# Tuning a nanobody against phosphopantetheine adenylyltransferase

A histidine, able both to hydrogen-bond and to pack against rings, marks the binding site on our target, bacterial phosphopantetheine adenylyltransferase.

Target sequence: MKNIAVYPGSFDPFTNGHLDIIRRAHPLFEEIIIAVAINSKKSSLFSPEERVEMIGKVFKGWDKIKIDTFEGLTVDYCKEKNSRVILRGLRAVTDFDYEYAISLMNKKLAPEIETYFLMADNEYSFVSSTIVKEVARHGRAVSNQVPDIVGDALTKKFSV

Starting nanobody: QVQLVESGGGLVQAGGSLRLSCAASGATSGLGPMTWFRQAPGKEREFVAAVNANGDSSTYLPSVKGRFTISRDNAKNTVYLQMSSLKPEDTAVYYCGGEYPSGLNSFEGELYWGQGTQVTVSS

This is the structural model for those sequences.
């Protein structure tokens, strides 16, 4: 059985925090699926297609990376893709209570699927898609928080 | 639900100093990064500073770097903005923001805002 991890998120936008987790996970798995969640109840800055395209450009030249979209429960997507691993990042101890609760819920729903936690580098521990959007919305640079390709897309999105 | 309350604003002469505080209460467990934004009359809200959950990594708006310091005291659930060498252009309502974990990814939390505190710098 192929060792496939699923890394779920909205990625609106993809950040250097997300990239850090993928970089740390890359040698541990035969394949990593970056799974872009579709949530019709939330407005998004970038369309699902834009998010997939940007992430594809970030990982140009990388092996073992697949980018996909999904709807519904992460555990159901894992089953569909024959993955037994949900990959999650932790920025700090303050994330753990939330992340642990999610992992227990997923374990109850699908006992065969494990949650792997990787610690983000402290350099990225304040990084957040939500804060990045707020900074970019008001015309400010987001240097060092997102890959250059994503920074360019943010500038274009908020240009008058 | 977390509640954020800013204090410490006021009127100060150019060159002066103020220390803003933002007290978090309610469901404060799991608060991640915290941030300060400001909004001057007739302008867009702009980023000022952010600090990570541990309080040991921060970033600043370039025009305030070296004059403002963000810090946090997790025992008191409070974030601070020490402002020095204040200029008239620093006049704004200052808003505290805190990110709470939400959704499918730890880098994609929800940002909660306080109601703001007024800072006025006279020439």

All structures and outcomes here are computed predictions, not experimental findings. Numbering runs sequentially along each chain, without an antibody scheme, and mutated positions are always the binder's.

That histidine, target H18, meets N105, F107 and E108 of the binder's CDR3 loop. Each candidate modifies the current lead, initially the starting nanobody.

## A to G at position 53, L to M at 111

Suppose these mutations were present. Would binding suffer?

Prediction: No, it improves, making this the current lead.

M111 keeps leucine's packing against target T130 and I131. G53 largely releases target T94, while neighboring binder N54 gains packing on target A92 and a hydrogen bond to V93's backbone. Removing a methyl group may let the loop settle, though neither mutation is tested alone.

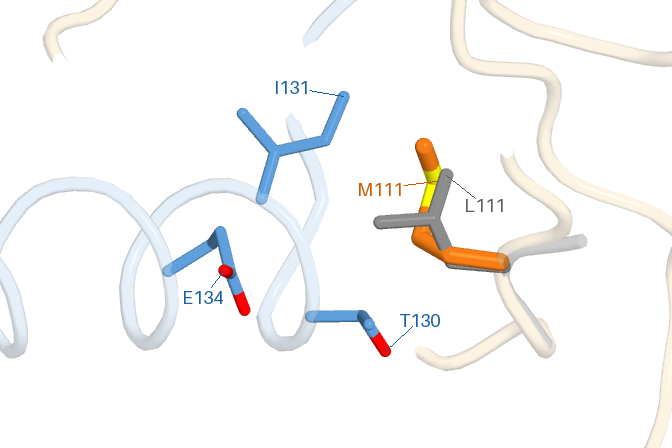
L to M at position 111 beside target T130, I131 and E134 (old side chain gray, new orange, target blue). In every panel, a dashed line is a polar contact in that particular model; the text counts only contacts that most of the models share.

## S to V at position 29, S to R at 58

True or false: this candidate binds less tightly than the current lead.

Prediction: True, far less tightly.

V29 loses serine's faint contact with target D97, and position 58 still only grazes target F126. Elsewhere, binder E44 loses a hydrogen bond to target H138, and binder N105 its packing against target Y7. These small changes hardly explain the drop.

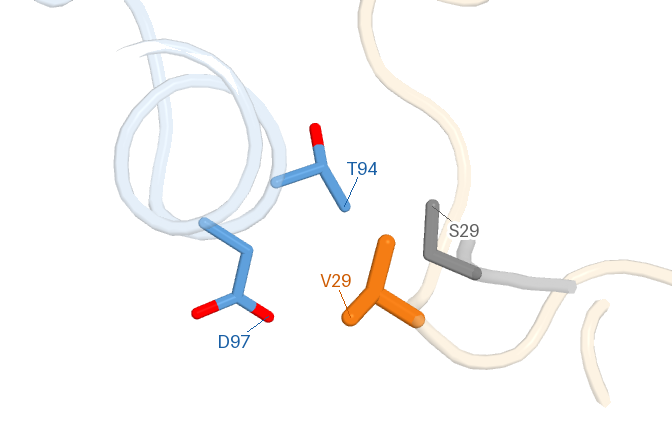
S to V at position 29, with target T94 and D97.

## N to G at position 52, L to Y at 104, F to Y at 107

Good idea or bad idea for binding?

Prediction: Bad idea; binding drops.

The pose shifts. G52 forfeits hydrogen bonds to target N122 and S125, and Y107 leaves the pocket around target H18 and I21. Y104 gains a hydrogen bond to target N106, apparently too little compensation.

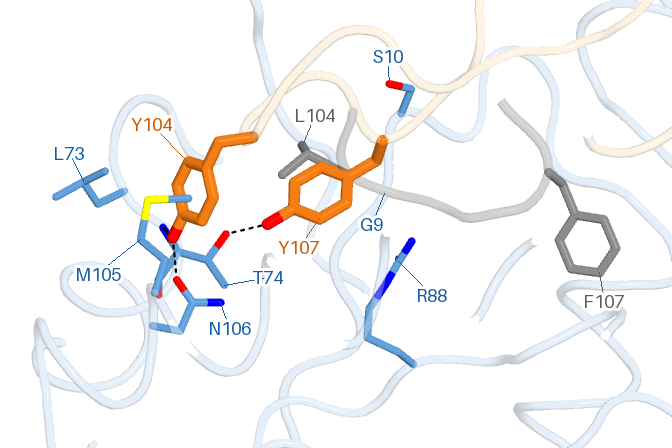
Tyrosines at positions 104 and 107 near target T74, R88 and N106, with the old binder overlaid on the new pose.

## N to Y at position 52, N to T at 105, S to D at 106

If this candidate were made, would it lose grip?

Prediction: Yes, its grip loosens greatly.

Y52 keeps asparagine's packing but not its hydrogen bonds. The shorter T105 loses bonds to target Y7, P8 and H18. D106 takes over Y7 and H18, but burying its charge may be costly.

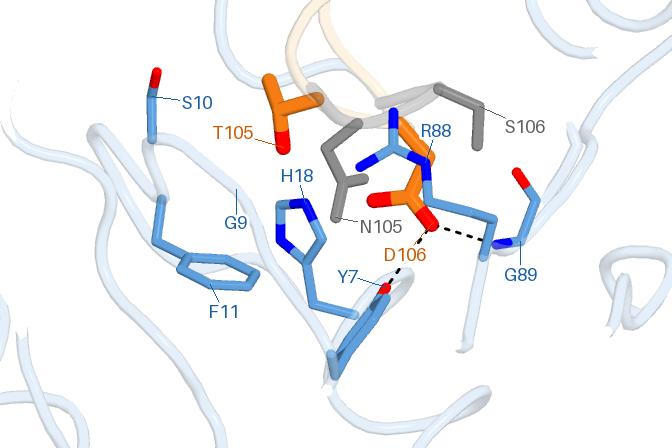
N to T at position 105 and S to D at 106, with target Y7, H18 and G89.

## N to S at position 54, L to Q at 104, F to G at 107

Suppose we make these changes. Is the result a poorer binder?

Prediction: Yes, a much poorer one.

No reliable pose emerges. Glycine removes the ring that lies against target G17, H18 and I21 and makes the loop more flexible, a plausible but unisolated cause.

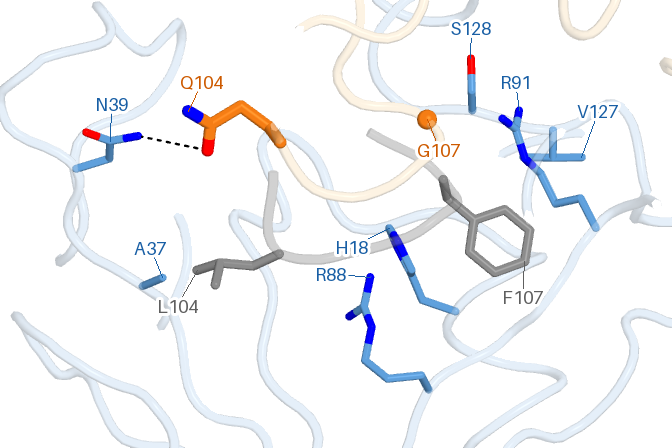
F to G at position 107 and L to Q at 104, with target H18, R88 and R91.

## P to V at position 33, S to R at 57, S to V at 102, M to L at 111

True or false: these mutations weaken binding.

Prediction: False; binding tightens, and this becomes the current lead.

V33 keeps target F126 and trades R91 for I131, a natural hydrophobic partner. R57 packs against target N122 without serine's hydrogen bond, V102 still skims target Y98, and the restored L111 keeps methionine's partners. The contacts suggest valine 33 helps, without proving it.

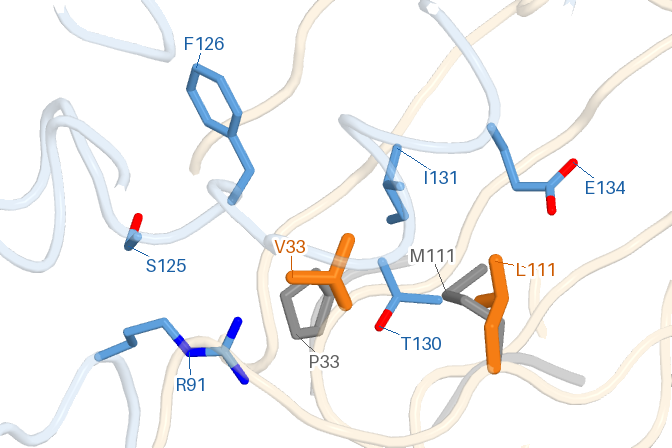
P to V at position 33 and M to L at 111, with target F126, T130 and I131.

## G to M at position 32, D to S at 56, R to L at 57, F to Y at 107

A good or bad move for affinity?

Prediction: Bad; affinity falls sharply.

M32 adds packing against target R91 and D95, L57 adds target F126, and position 56 stays peripheral. Y107 remains in the pocket but exchanges target I21 for Y124, so its hydroxyl may fit poorly there.

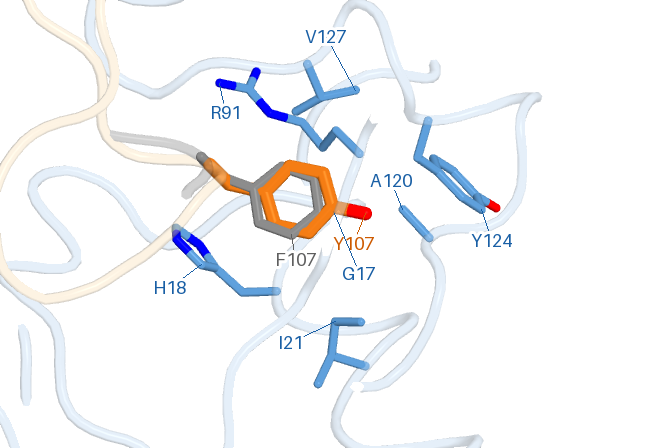
F to Y at position 107, with target H18, I21 and Y124.

## N to Y at position 52, N to I at 54, N to I at 105

Would this candidate lose its hold on the target?

Prediction: Yes, severely.

Its placement is too uncertain to read contacts. In the current lead these asparagines hydrogen-bond to target residues including S125, V93 and H18, respectively. Isoleucine's side chain cannot do so, and tyrosine has a very different reach.

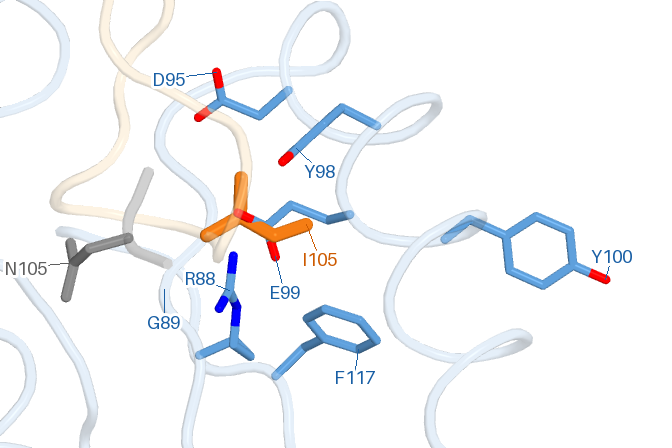
N to I at position 105, overlaid on the earlier pose, with target R88, G89 and Y98.

## V to G at position 33, G to F at 103, N to T at 105

Suppose the binder carries these mutations. Does it bind more poorly?

Prediction: Yes, far more poorly.

Without a trustworthy pose, we can only infer why. G33 removes hydrophobic packing, F103 adds bulk where the backbone bonds to target Y98, and T105 again removes the amide that engages target Y7 and H18.

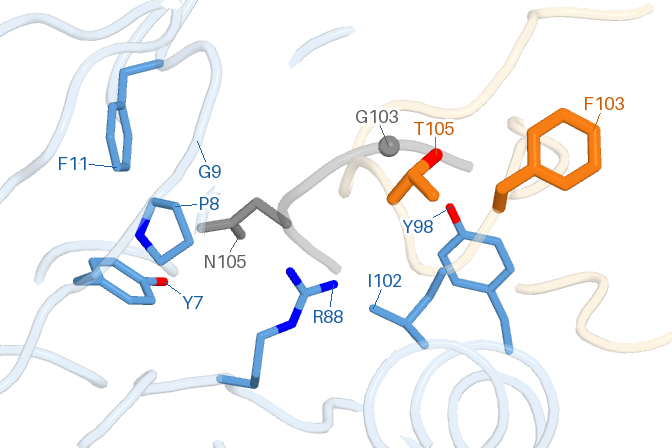
G to F at position 103 and N to T at 105, overlaid on the earlier pose, with target Y7 and Y98.

## G to R at position 32, N to D at 54, L to S at 104

True or false: this combination binds less tightly.

Prediction: False; it binds more tightly and becomes the current lead.

Where glycine offers little contact, R32 forms a salt bridge with target D95, despite the like charge of target R91 nearby. D54 keeps the bond to target V93's backbone and adds T94's; carboxylates suit backbone NH groups. S104 preserves leucine's contacts with target G9 and R88. The credit cannot be divided.

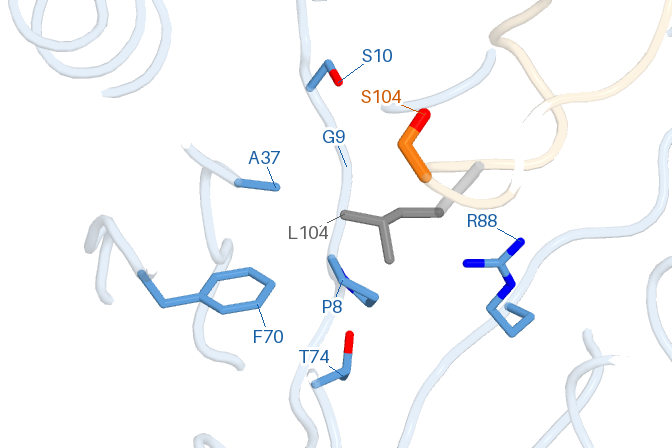
L to S at position 104, with target G9 and R88.

## R to Y at position 57, F to M at 107

Is this pair good or bad for binding?

Prediction: Bad; binding weakens.

Y57 adds a hydrogen bond to target N122. M107 still reaches target H18 and I21 but loses A120, Y124 and V127, suggesting that a slender chain fills the pocket less well than a ring.

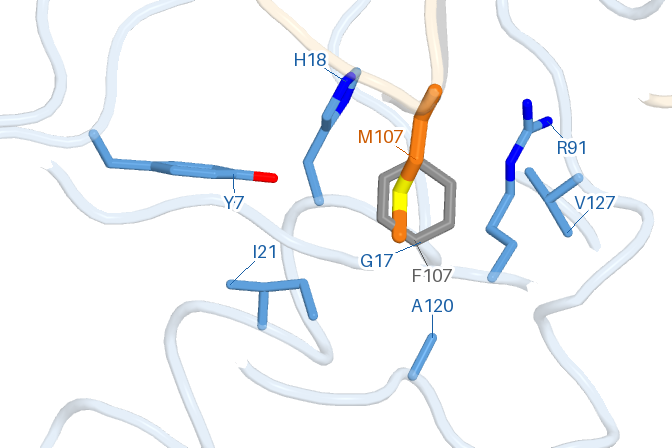
F to M at position 107, with target I21, A120 and V127.

## T to W at position 35, S to T at 104, S to G at 106, L to R at 111

If these mutations were made, would the grip loosen?

Prediction: Yes, greatly.

No dependable pose is found. T35 and L111 both rest against target I131 in the current lead, so tryptophan's bulk and arginine's charge may disrupt that hydrophobic patch. The serine replacements could also contribute.

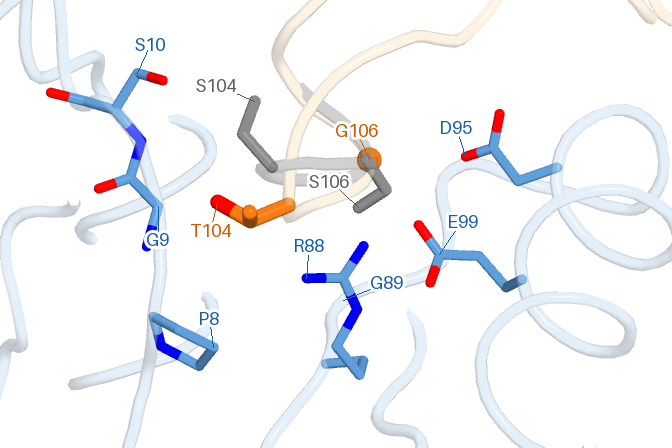
S to T at position 104 and S to G at 106, with target G9, R88 and G89.

## S to N at position 58, T to R at 59, P to E at 101, E to G at 110

Suppose all four were present. Would binding be poorer?

Prediction: Yes, much poorer.

The binding geometry is unresolved, leaving the cause open. T59 and P101 normally lie against target F126 and Y98, and long charged replacements may fit those aromatic surfaces badly.

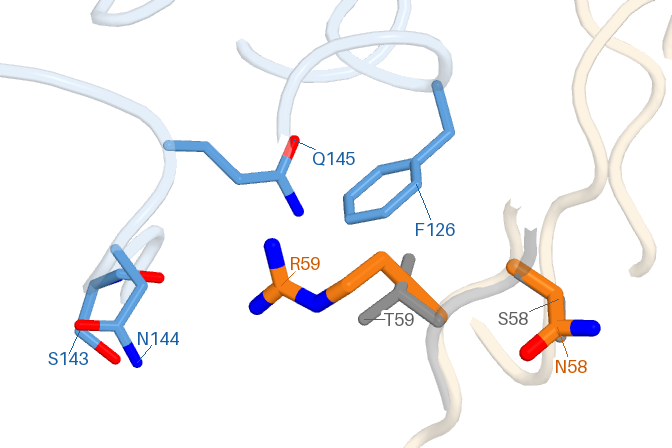
S to N at position 58 and T to R at 59, overlaid on the earlier pose, with target F126 and Q145.

## G to W at position 53, S to E at 104, S to G at 106

True or false: affinity falls below the current lead's.

Prediction: True, far below.

W53 presses against target T94, while binder D54 loses its packing on target A92 and its bond to V93, suggesting crowding. E104 keeps serine's contacts, but G106 lacks the hydroxyl that bonds to target G89's backbone.

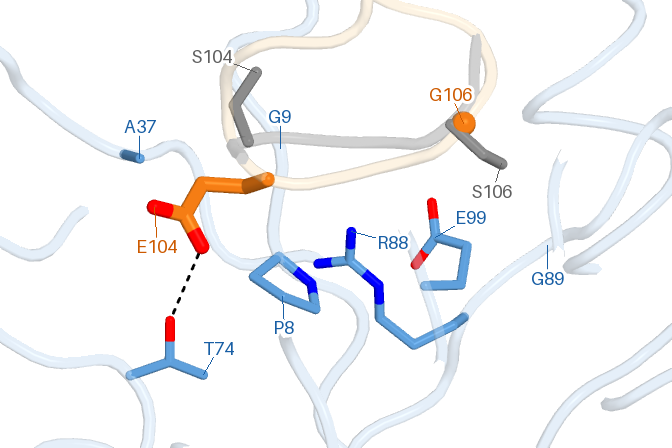
S to E at position 104 and S to G at 106, with target G9, R88 and G89.

## F to Y at position 107, L to I at 111

Good idea or bad idea?

Prediction: Bad idea; affinity drops.

Y107 retains its backbone bonds to target S129 but loses I21 and A120, consistent with a hydroxyl being unwelcome beside nonpolar side chains. I111 also loses target E134, so either mutation may contribute.

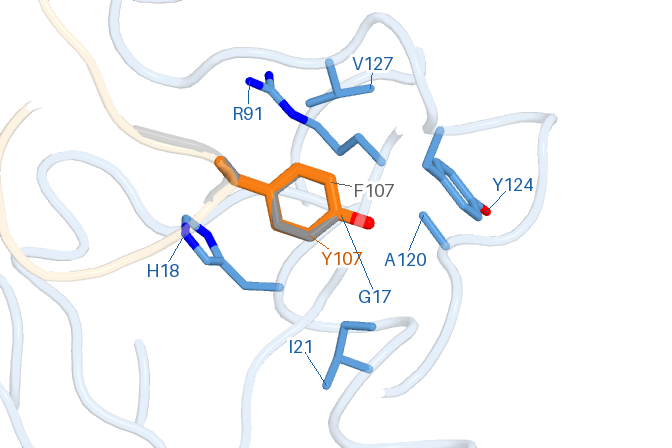
F to Y at position 107, with target H18, I21 and A120.

## What the target wants

The best design is the candidate that introduces R32, D54 and S104, carrying forward V33, G53, R57 and V102. It is predicted to bind far better than the start.

Final sequence: QVQLVESGGGLVQAGGSLRLSCAASGATSGLRVMTWFRQAPGKEREFVAAVNGDGDRSTYLPSVKGRFTISRDNAKNTVYLQMSSLKPEDTAVYYCGGEYPVGSNSFEGELYWGQGTQVTVSS

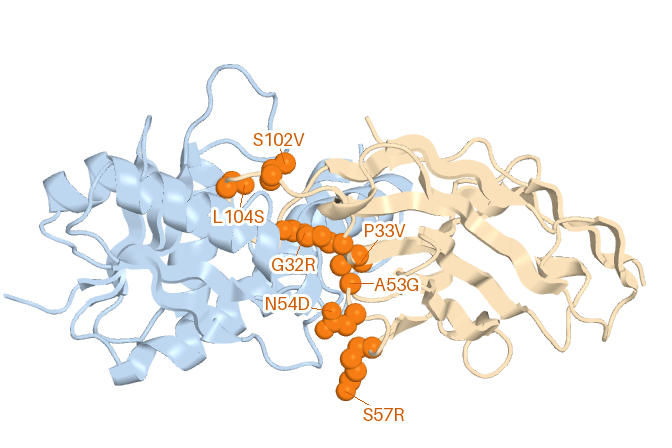
The final complex, target pale blue and binder pale orange, with side chains that differ from the start as orange spheres.

The predictions favor a CDR3 with phenylalanine at 107 against target H18 and I21, asparagine at 105 bonding to target Y7 and H18, and serine at 106 bonding to target G89. Binder E108, E99 and E46 supply further polar contacts, though none is varied.

Around that core, they favor modest hydrophobic side chains at 33 and 111 against target I131, arginine at 32 facing target D95, glycine at 53, and short hydrogen-bonding groups at 52 and 54. They disfavor candidates that replace residues 105 to 107 or put tryptophan at 35 or 53. Because mutations always arrive in groups, each preference remains an inference.